Scientist: The target is a Roadblock/LAMTOR2 domain-containing protein from Methanobacteriaceae: MRPISEQICEVLEDMQERADIKESYVIRKDGLIFTSSNPHVKNQRIAAMSASLLEIGKKTLEDVGNDDLKRLLITGDKIQIIIMGFSSVALVCSMNSNTNTGMVFLRMKKAVEEIYDIMREAYGSDAI

The starting binder is an antibody Fv, with heavy (HC) and light (LC) chains each numbered sequentially: VH: QITLKESGPTLVKPTQTLTLTCTVSGFSLTDSGIHWIRQPPGKALEWLGVIYYPGRARYNAAFMSRLTITKDNSKNQVVLTMNNMDPVDTATYYCARAQKGNDYFDYWGQGTLVTVSS VL: DIQMTQSPSSLSASVGDRVTITCKASQDIGFFLAWYQQKPGKAPKLLIYDASNRFTGVPDRFSGSGYGTDFTFTISSLQPEDIATYFCQQYSTLATTFGQGTKLEIK

The two are predicted to dock like this:
Amino acid sequence: MRPISEQICEVLEDMQERADIKESYVIRKDGLIFTSSNPHVKNQRIAAMSASLLEIGKKTLEDVGNDDLKRLLITGDKIQIIIMGFSSVALVCSMNSNTNTGMVFLRMKKAVEEIYDIMREAYGSDAI
Amino acid sequence: QITLKESGPTLVKPTQTLTLTCTVSGFSLTDSGIHWIRQPPGKALEWLGVIYYPGRARYNAAFMSRLTITKDNSKNQVVLTMNNMDPVDTATYYCARAQKGNDYFDYWGQGTLVTVSS
Amino acid sequence: DIQMTQSPSSLSASVGDRVTITCKASQDIGFFLAWYQQKPGKAPKLLIYDASNRFTGVPDRFSGSGYGTDFTFTISSLQPEDIATYFCQQYSTLATTFGQGTKLEIK
Repeated sequence: MRPISEQICEVLEDMQERADIKESYVIRKDGLIFTSSNPHVKNQRIAAMSASLLEIGKKTLEDVGNDDLKRLLITGDKIQIIIMGFSSVALVCSMNSNTNTGMVFLRMKKAVEEIYDIMREAYGSDAI
Repeated sequence: QITLKESGPTLVKPTQTLTLTCTVSGFSLTDSGIHWIRQPPGKALEWLGVIYYPGRARYNAAFMSRLTITKDNSKNQVVLTMNNMDPVDTATYYCARAQKGNDYFDYWGQGTLVTVSS
Repeated sequence: DIQMTQSPSSLSASVGDRVTITCKASQDIGFFLAWYQQKPGKAPKLLIYDASNRFTGVPDRFSGSGYGTDFTFTISSLQPEDIATYFCQQYSTLATTFGQGTKLEIK
């Protein structure tokens, strides 16, 4: 049985080849990196900041409209970041500011489903 | 100026291994996935697999036990190897380009008909 | 695998007619659908990508629409050079799949 991190890394790589995505990470909601598409660089700061932003976004929607957070989009002049929480983890993708975010959302949704299934098979639904 | 061209044998005997080469020009293999697709006579197209930058291949589950896709960036070539050929594998074989970030095929080779018979 | 079902399987029309071809996906594919033209003995030629975007150099008479499972390809005014087989491709999944094609003939 291949390591879970390798299986998830393949999902990230496939997603990046099929969408205009520069880098992607699976992070724990406590801010630790679970897996990254670039094994040479693990930026714990991005993971911690992304986890914090998810919590703020979740709280904001709860307070404003008693609503659930689906995703977070951060748009700058040069880059965009999309963060999508699922279960005990989140998928973080970075891309150029001119990238079609609608396409990326659809690709990320499929990748999230695949990653969730990999983690469920390995750890069981209670562990994730 | 973008071109893809399939080359290799046009006749293969049952059980033999097919090797086809796709030679590309006018674009970088680092910017594109190269796909292999076949069309049996009178039938729909069937996707066989892809090779991405930096050389990672993915295959259709129906063929993955006998299919290998590799590339040689220095020669601008992608190679399809398909083991244990059978008469039902008779088809026109195409290589096609999808730019990085896309999965539709903007440029195709002319195709090569491969006949599998005794 | 996602099955793509095209209708009709063949079609005859006169020059100037509006032609409509449909593809139905067995599950939700978003807008990940392309349309191709294939003339006899030739490789397919991309016409429409992402359900509705014309590829470079494709005449305005070709158009596409749809989202989810139901997709439509239209030729607004059929020309003699449009004799071909037309088919769709879904690329929502890695294992991309194609419709069986619609053979278009001129009366």

What is the site like?

Colleague: It is mostly helical. Target E13, D14 and E17 form an acidic stretch, R18 and R107 supply positive charge, and M103 and L106 offer a hydrophobic patch. All structures and binding effects here are computed, and would need experiments to confirm them. Each step starts from the best design so far, the reference.

Scientist: Can you tell me whether HC R56->Y with LC F31->G damages the interface?

Colleague: Yes, binding likely suffers badly, and no reliable pose emerges. In the reference, HC R56 in CDR-H2 forms salt bridges with target E13 and D14, while LC F31 in CDR-L1 covers target G102, M103 and L106. Losing either the charge or the hydrophobic cover could be responsible.

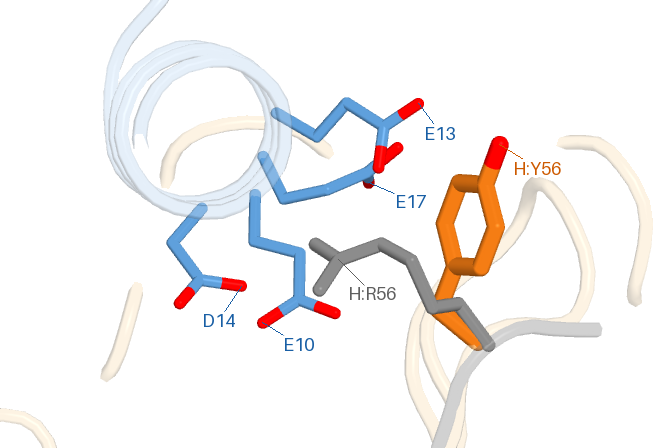
HC R56->Y overlaid on the reference pose near target E10, E13, D14 and E17, with the old side chain gray, the new orange and target residues blue. Only one of the repeated predictions is pictured each time, with dashes for its possible hydrogen bonds; the discussion ignores those that don't recur across predictions.

Scientist: Does HC Y52->W improve complementarity?

Colleague: Yes, predicted binding improves. Tyrosine at this CDR-H2 position rests against target E17, whereas tryptophan also reaches D14 and R18. The larger ring probably covers the helix more fully. This becomes the reference.

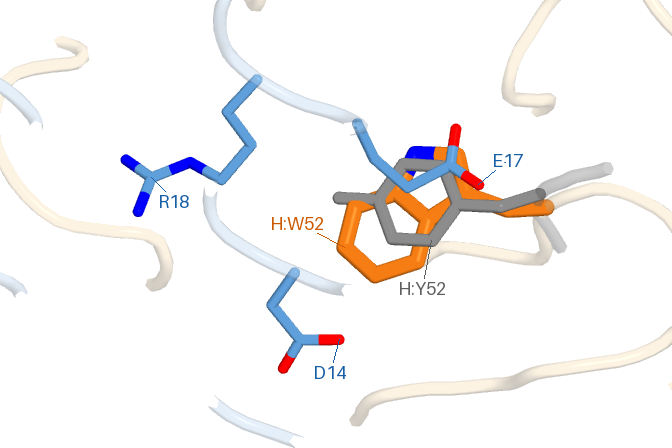
HC Y52->W beside target D14, E17 and R18.

Scientist: Does HC W52->F undermine what the reference does well?

Colleague: Yes, it is predicted to. Phenylalanine keeps target E17 and R18 but loses D14, and new contacts from HC Y53 and P54 to target E17 apparently cannot compensate. Tryptophan stays.

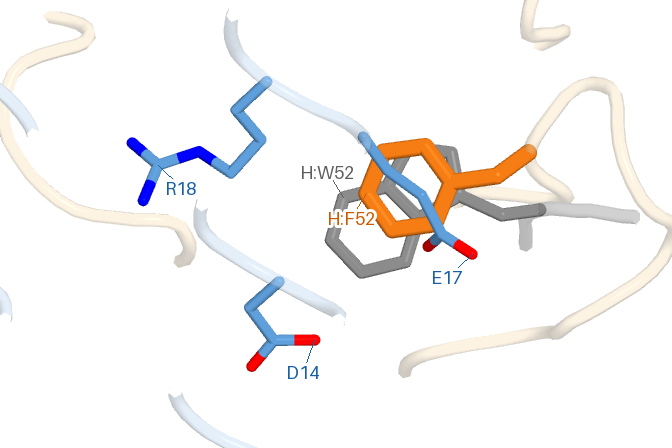
HC W52->F beside target D14, E17 and R18.

Scientist: Tighter or looser after HC D103->E with LC F31->I?

Colleague: Far looser in the prediction, with no dependable pose. HC D103 in CDR-H3 normally pairs with target R18 and R107. Glutamate's extra length may spoil that geometry, or isoleucine may fit the hydrophobic patch poorly. This step cannot separate the two.

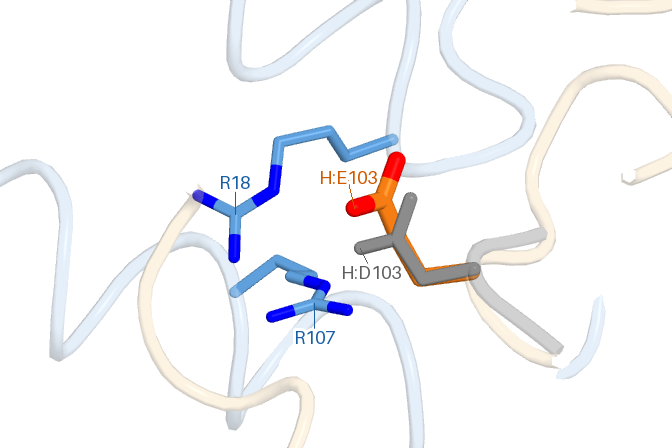
HC D103->E beside target R18 and R107.

Scientist: Does HC R56->Y alone damage the interface?

Colleague: Yes, binding likely suffers severely, and the binder cannot be placed with confidence. In this reference the arginine lies against target E13 and pairs with D14 and E17. Neutral tyrosine cannot form those salt bridges, which suggests that positive charge matters here.

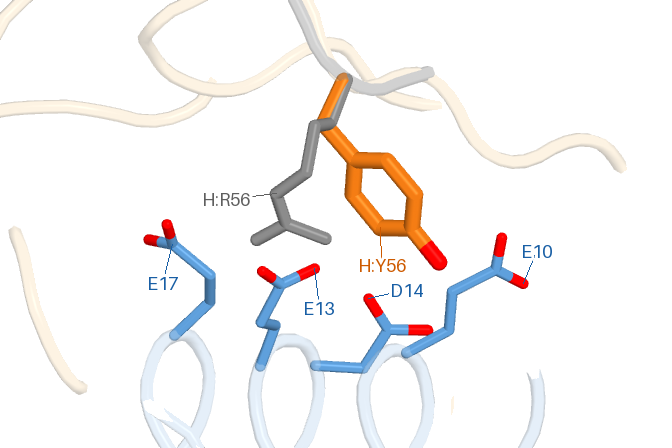
HC R56->Y overlaid on the reference pose near target E10, E13, D14 and E17.

Scientist: Does HC K100->R make a better match to the target?

Colleague: No, expected binding is about unchanged. This CDR-H3 lysine only grazes target Q16 and E17. Arginine makes salt bridges to target E17 and D20 and a hydrogen bond to the I21 backbone, so the contacts don't explain the tie. Lysine stays.

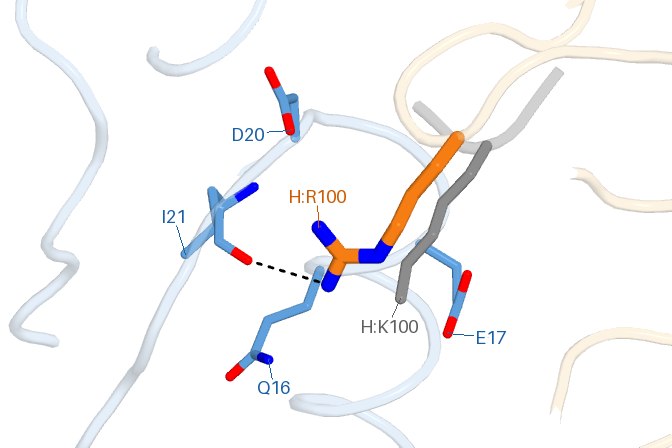
HC K100->R beside target Q16, E17, D20 and I21.

Scientist: Does LC G30->D undermine the reference?

Colleague: No, it likely builds on it. Glycine in CDR-L1 has no lasting contact, while aspartate leans on target L106. A charged residue is an odd partner for leucine, so the benefit may come from added surface or a less flexible loop. The swap carries forward.

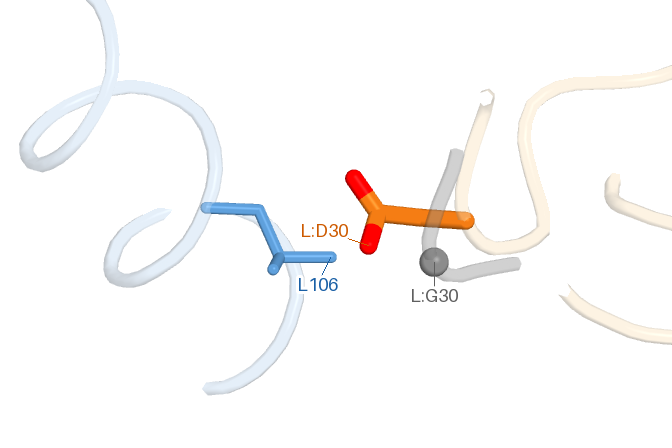
LC G30->D beside target L106.

Scientist: Tighter or looser after LC T93->Q?

Colleague: Looser, by prediction. The backbone of this CDR-L3 threonine hydrogen-bonds to target R18, whereas glutamine hardly reaches that residue. The longer side chain may shift the loop. HC W52 gains contact with target R18, but apparently that is not enough.

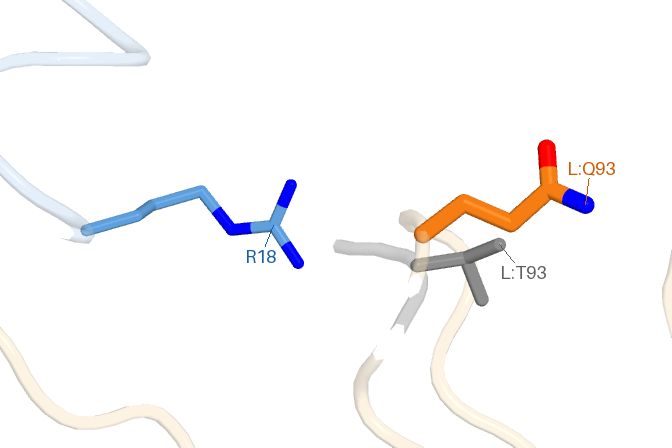
LC T93->Q beside target R18.

Scientist: Would HC G101->Q damage the interface?

Colleague: Yes, binding likely suffers. The backbone hydrogen bond from CDR-H3 to target E17 survives, and glutamine adds contact with target R18, A19 and D20. HC R58 also gains target E10, and LC D28 gains target K110. These additions don't explain the decline; perhaps the loop needs a shape that glycine adopts more easily.

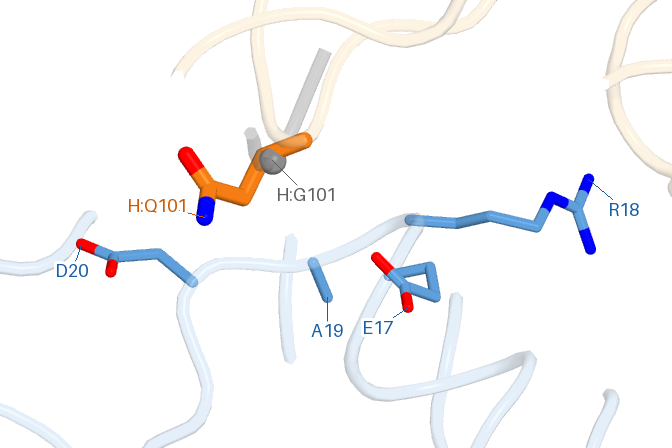
HC G101->Q beside target E17, R18, A19 and D20.

Scientist: Does HC Y53->D improve complementarity?

Colleague: No, modelled binding stays about level. Both residues merely brush target E17 from CDR-H2. HC K100 gains a salt bridge to that glutamate without evident benefit, and the reference stands.

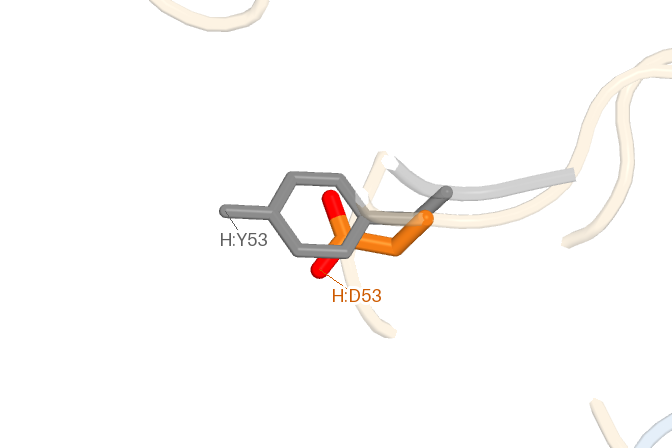
HC Y53->D, with no target residue near enough to draw.

Scientist: Does LC T93->N undermine what already works?

Colleague: No, it is predicted to keep pace. Asparagine preserves the backbone hydrogen bond to target R18 that glutamine loses, suggesting that a compact side chain suits this spot. Threonine remains.

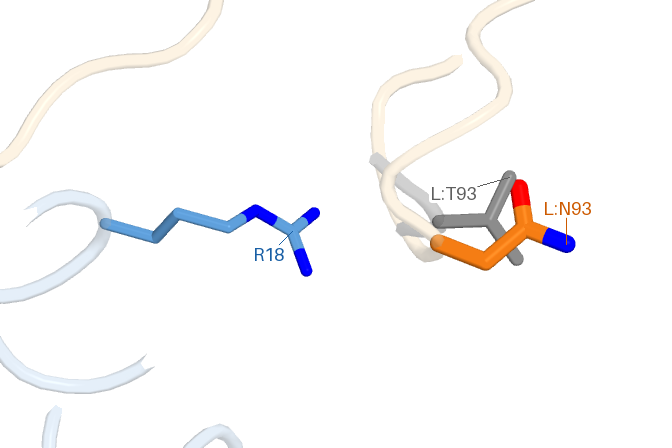
LC T93->N beside target R18.

Scientist: Tighter or looser after HC Y53->T?

Colleague: Tighter, as computed. Where tyrosine skims target E17, threonine settles against it and hydrogen-bonds through both backbone and side chain. It can donate a hydrogen bond at short reach, which may set it apart from tyrosine and aspartate. HC W52 also gains a hydrogen bond to target D14 and contact with R18, and HC R58 meets target E10. This is the new reference.

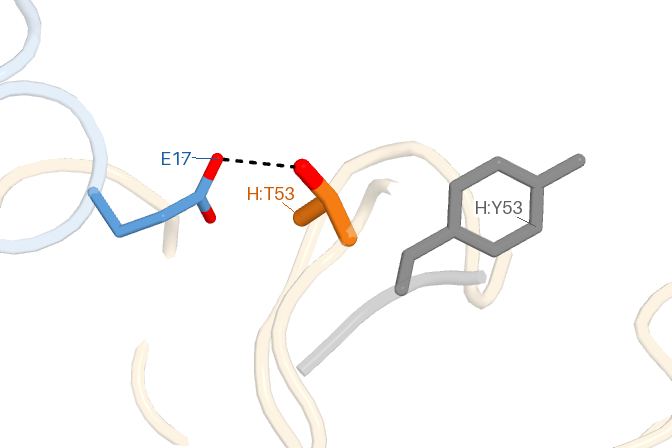
HC Y53->T beside target E17.

Scientist: Can you say whether HC K100->Y harms the interface?

Colleague: Yes, binding likely suffers greatly, leaving no trustworthy pose. Lysine now lies along target E17. A rigid, neutral ring probably suits these acidic surroundings much less than flexible, positive lysine or arginine.

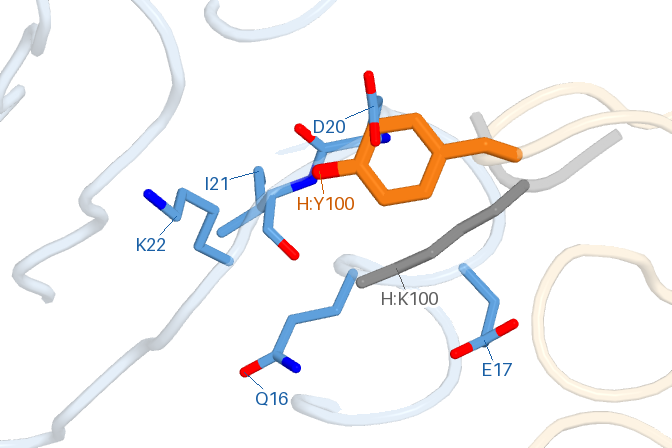
HC K100->Y overlaid on the reference pose near target Q16, E17, D20, I21 and K22.

Scientist: Does HC K100->H improve the fit?

Colleague: No, predicted binding worsens. Histidine keeps contact with target E17 and adds a hydrogen bond to the Q16 backbone. It is mostly uncharged, though, which again points to a preference for positive charge.

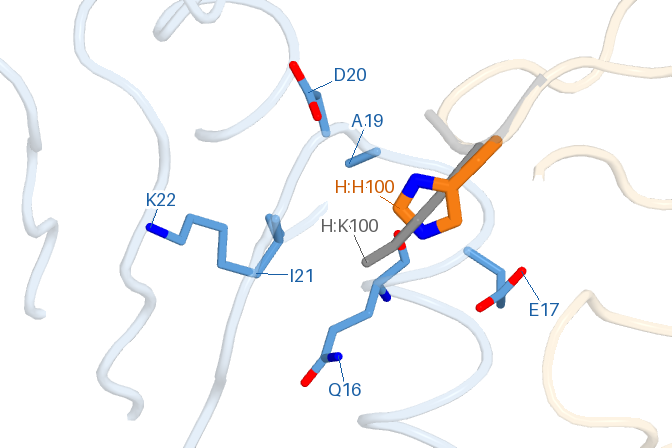
HC K100->H beside target Q16, E17, A19, D20, I21 and K22.

Scientist: Does HC P54->K with LC F31->P undermine the reference?

Colleague: No, the pair likely builds on it. HC P54 only grazes target E17, and lysine does little more at E13 and E17, although its charge may help from a distance. LC P31 keeps phenylalanine's contacts with target M103 and L106 and may stiffen CDR-L1. LC D50 gains target M103, while HC R58 loses target E10. Both swaps carry forward, and neither can be credited alone.

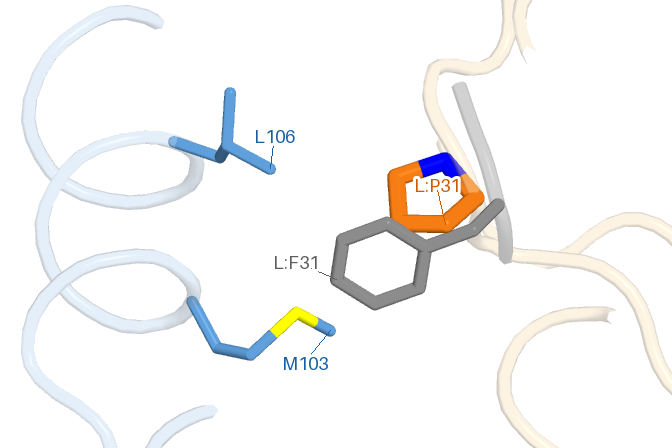
LC F31->P beside target M103 and L106.

Scientist: Tighter or looser after HC W52->R?

Colleague: Looser is the prediction. Arginine trades the hydrogen bond to target D14 for a salt bridge, but puts positive charge near target R18. HC R56 loses its own bridge to target D14, and its hydrogen bond to the E10 backbone gives way to a salt bridge. LC L94 loses target R18. Repulsion and competition between arginines plausibly outweigh the gains.

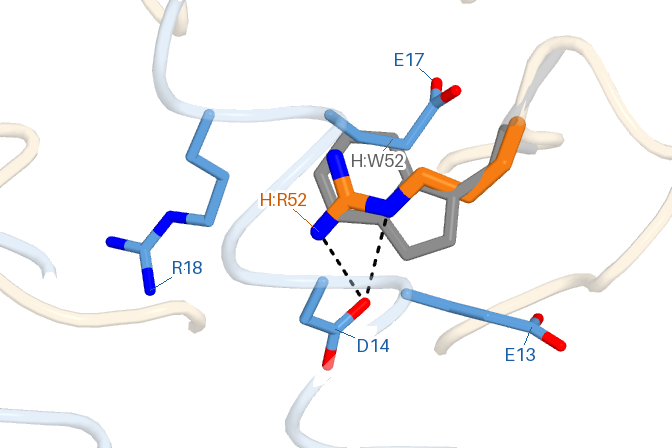
HC W52->R beside target E13, D14, E17 and R18.

Scientist: Does LC F32->I damage the interface?

Colleague: Yes, binding likely suffers. Isoleucine still touches target M103, L106 and R107, but neighbouring LC P31 loses target M103. The flat ring probably fills this space better than a branched chain.

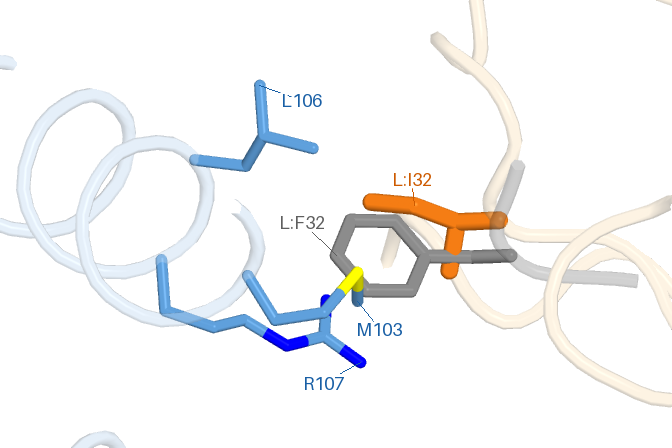
LC F32->I beside target M103, L106 and R107.

Scientist: Which design ranks best overall?

Colleague: The one carrying HC Y52->W, Y53->T and P54->K with LC G30->D and F31->P, which is predicted to bind far better than the start: VH: QITLKESGPTLVKPTQTLTLTCTVSGFSLTDSGIHWIRQPPGKALEWLGVIWTKGRARYNAAFMSRLTITKDNSKNQVVLTMNNMDPVDTATYYCARAQKGNDYFDYWGQGTLVTVSS VL: DIQMTQSPSSLSASVGDRVTITCKASQDIDPFLAWYQQKPGKAPKLLIYDASNRFTGVPDRFSGSGYGTDFTFTISSLQPEDIATYFCQQYSTLATTFGQGTKLEIK

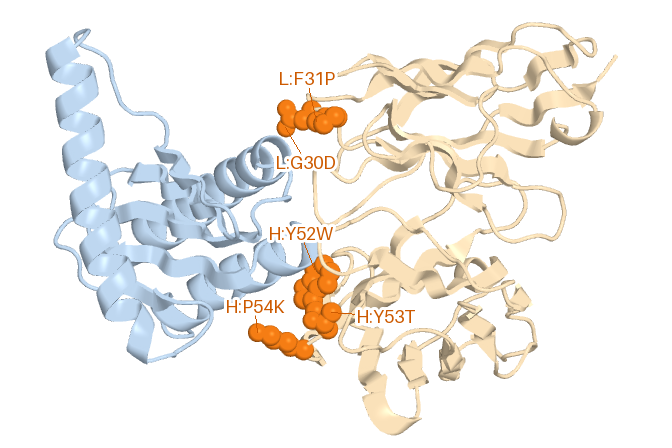
The final complex, with the target pale blue, the binder pale orange and side chains that differ from the start as orange spheres.

Scientist: So what does this target want from a binder?

Colleague: Along its acidic helix, the predictions favor arginine at HC 56 and lysine or arginine at HC 100, with HC R58 also pairing with target D14. They favor broad tryptophan at HC 52, small hydrogen-bonding threonine at HC 53 and glycine at HC 101.

Target R18 and R107 are held by HC D103 and the backbone of LC Y91 and S92, with compact threonine or asparagine preferred at LC 93. Over target M103 and L106, the favored arrangement is LC D30, P31 and aromatic F32, though the proline is supported only together with HC K54.

The predictions argue against neutral rings at HC 56 or 100, arginine or phenylalanine at HC 52, glutamine at HC 101 or LC 93, and isoleucine at LC 32. Extra contacts alone do not reliably improve predicted binding.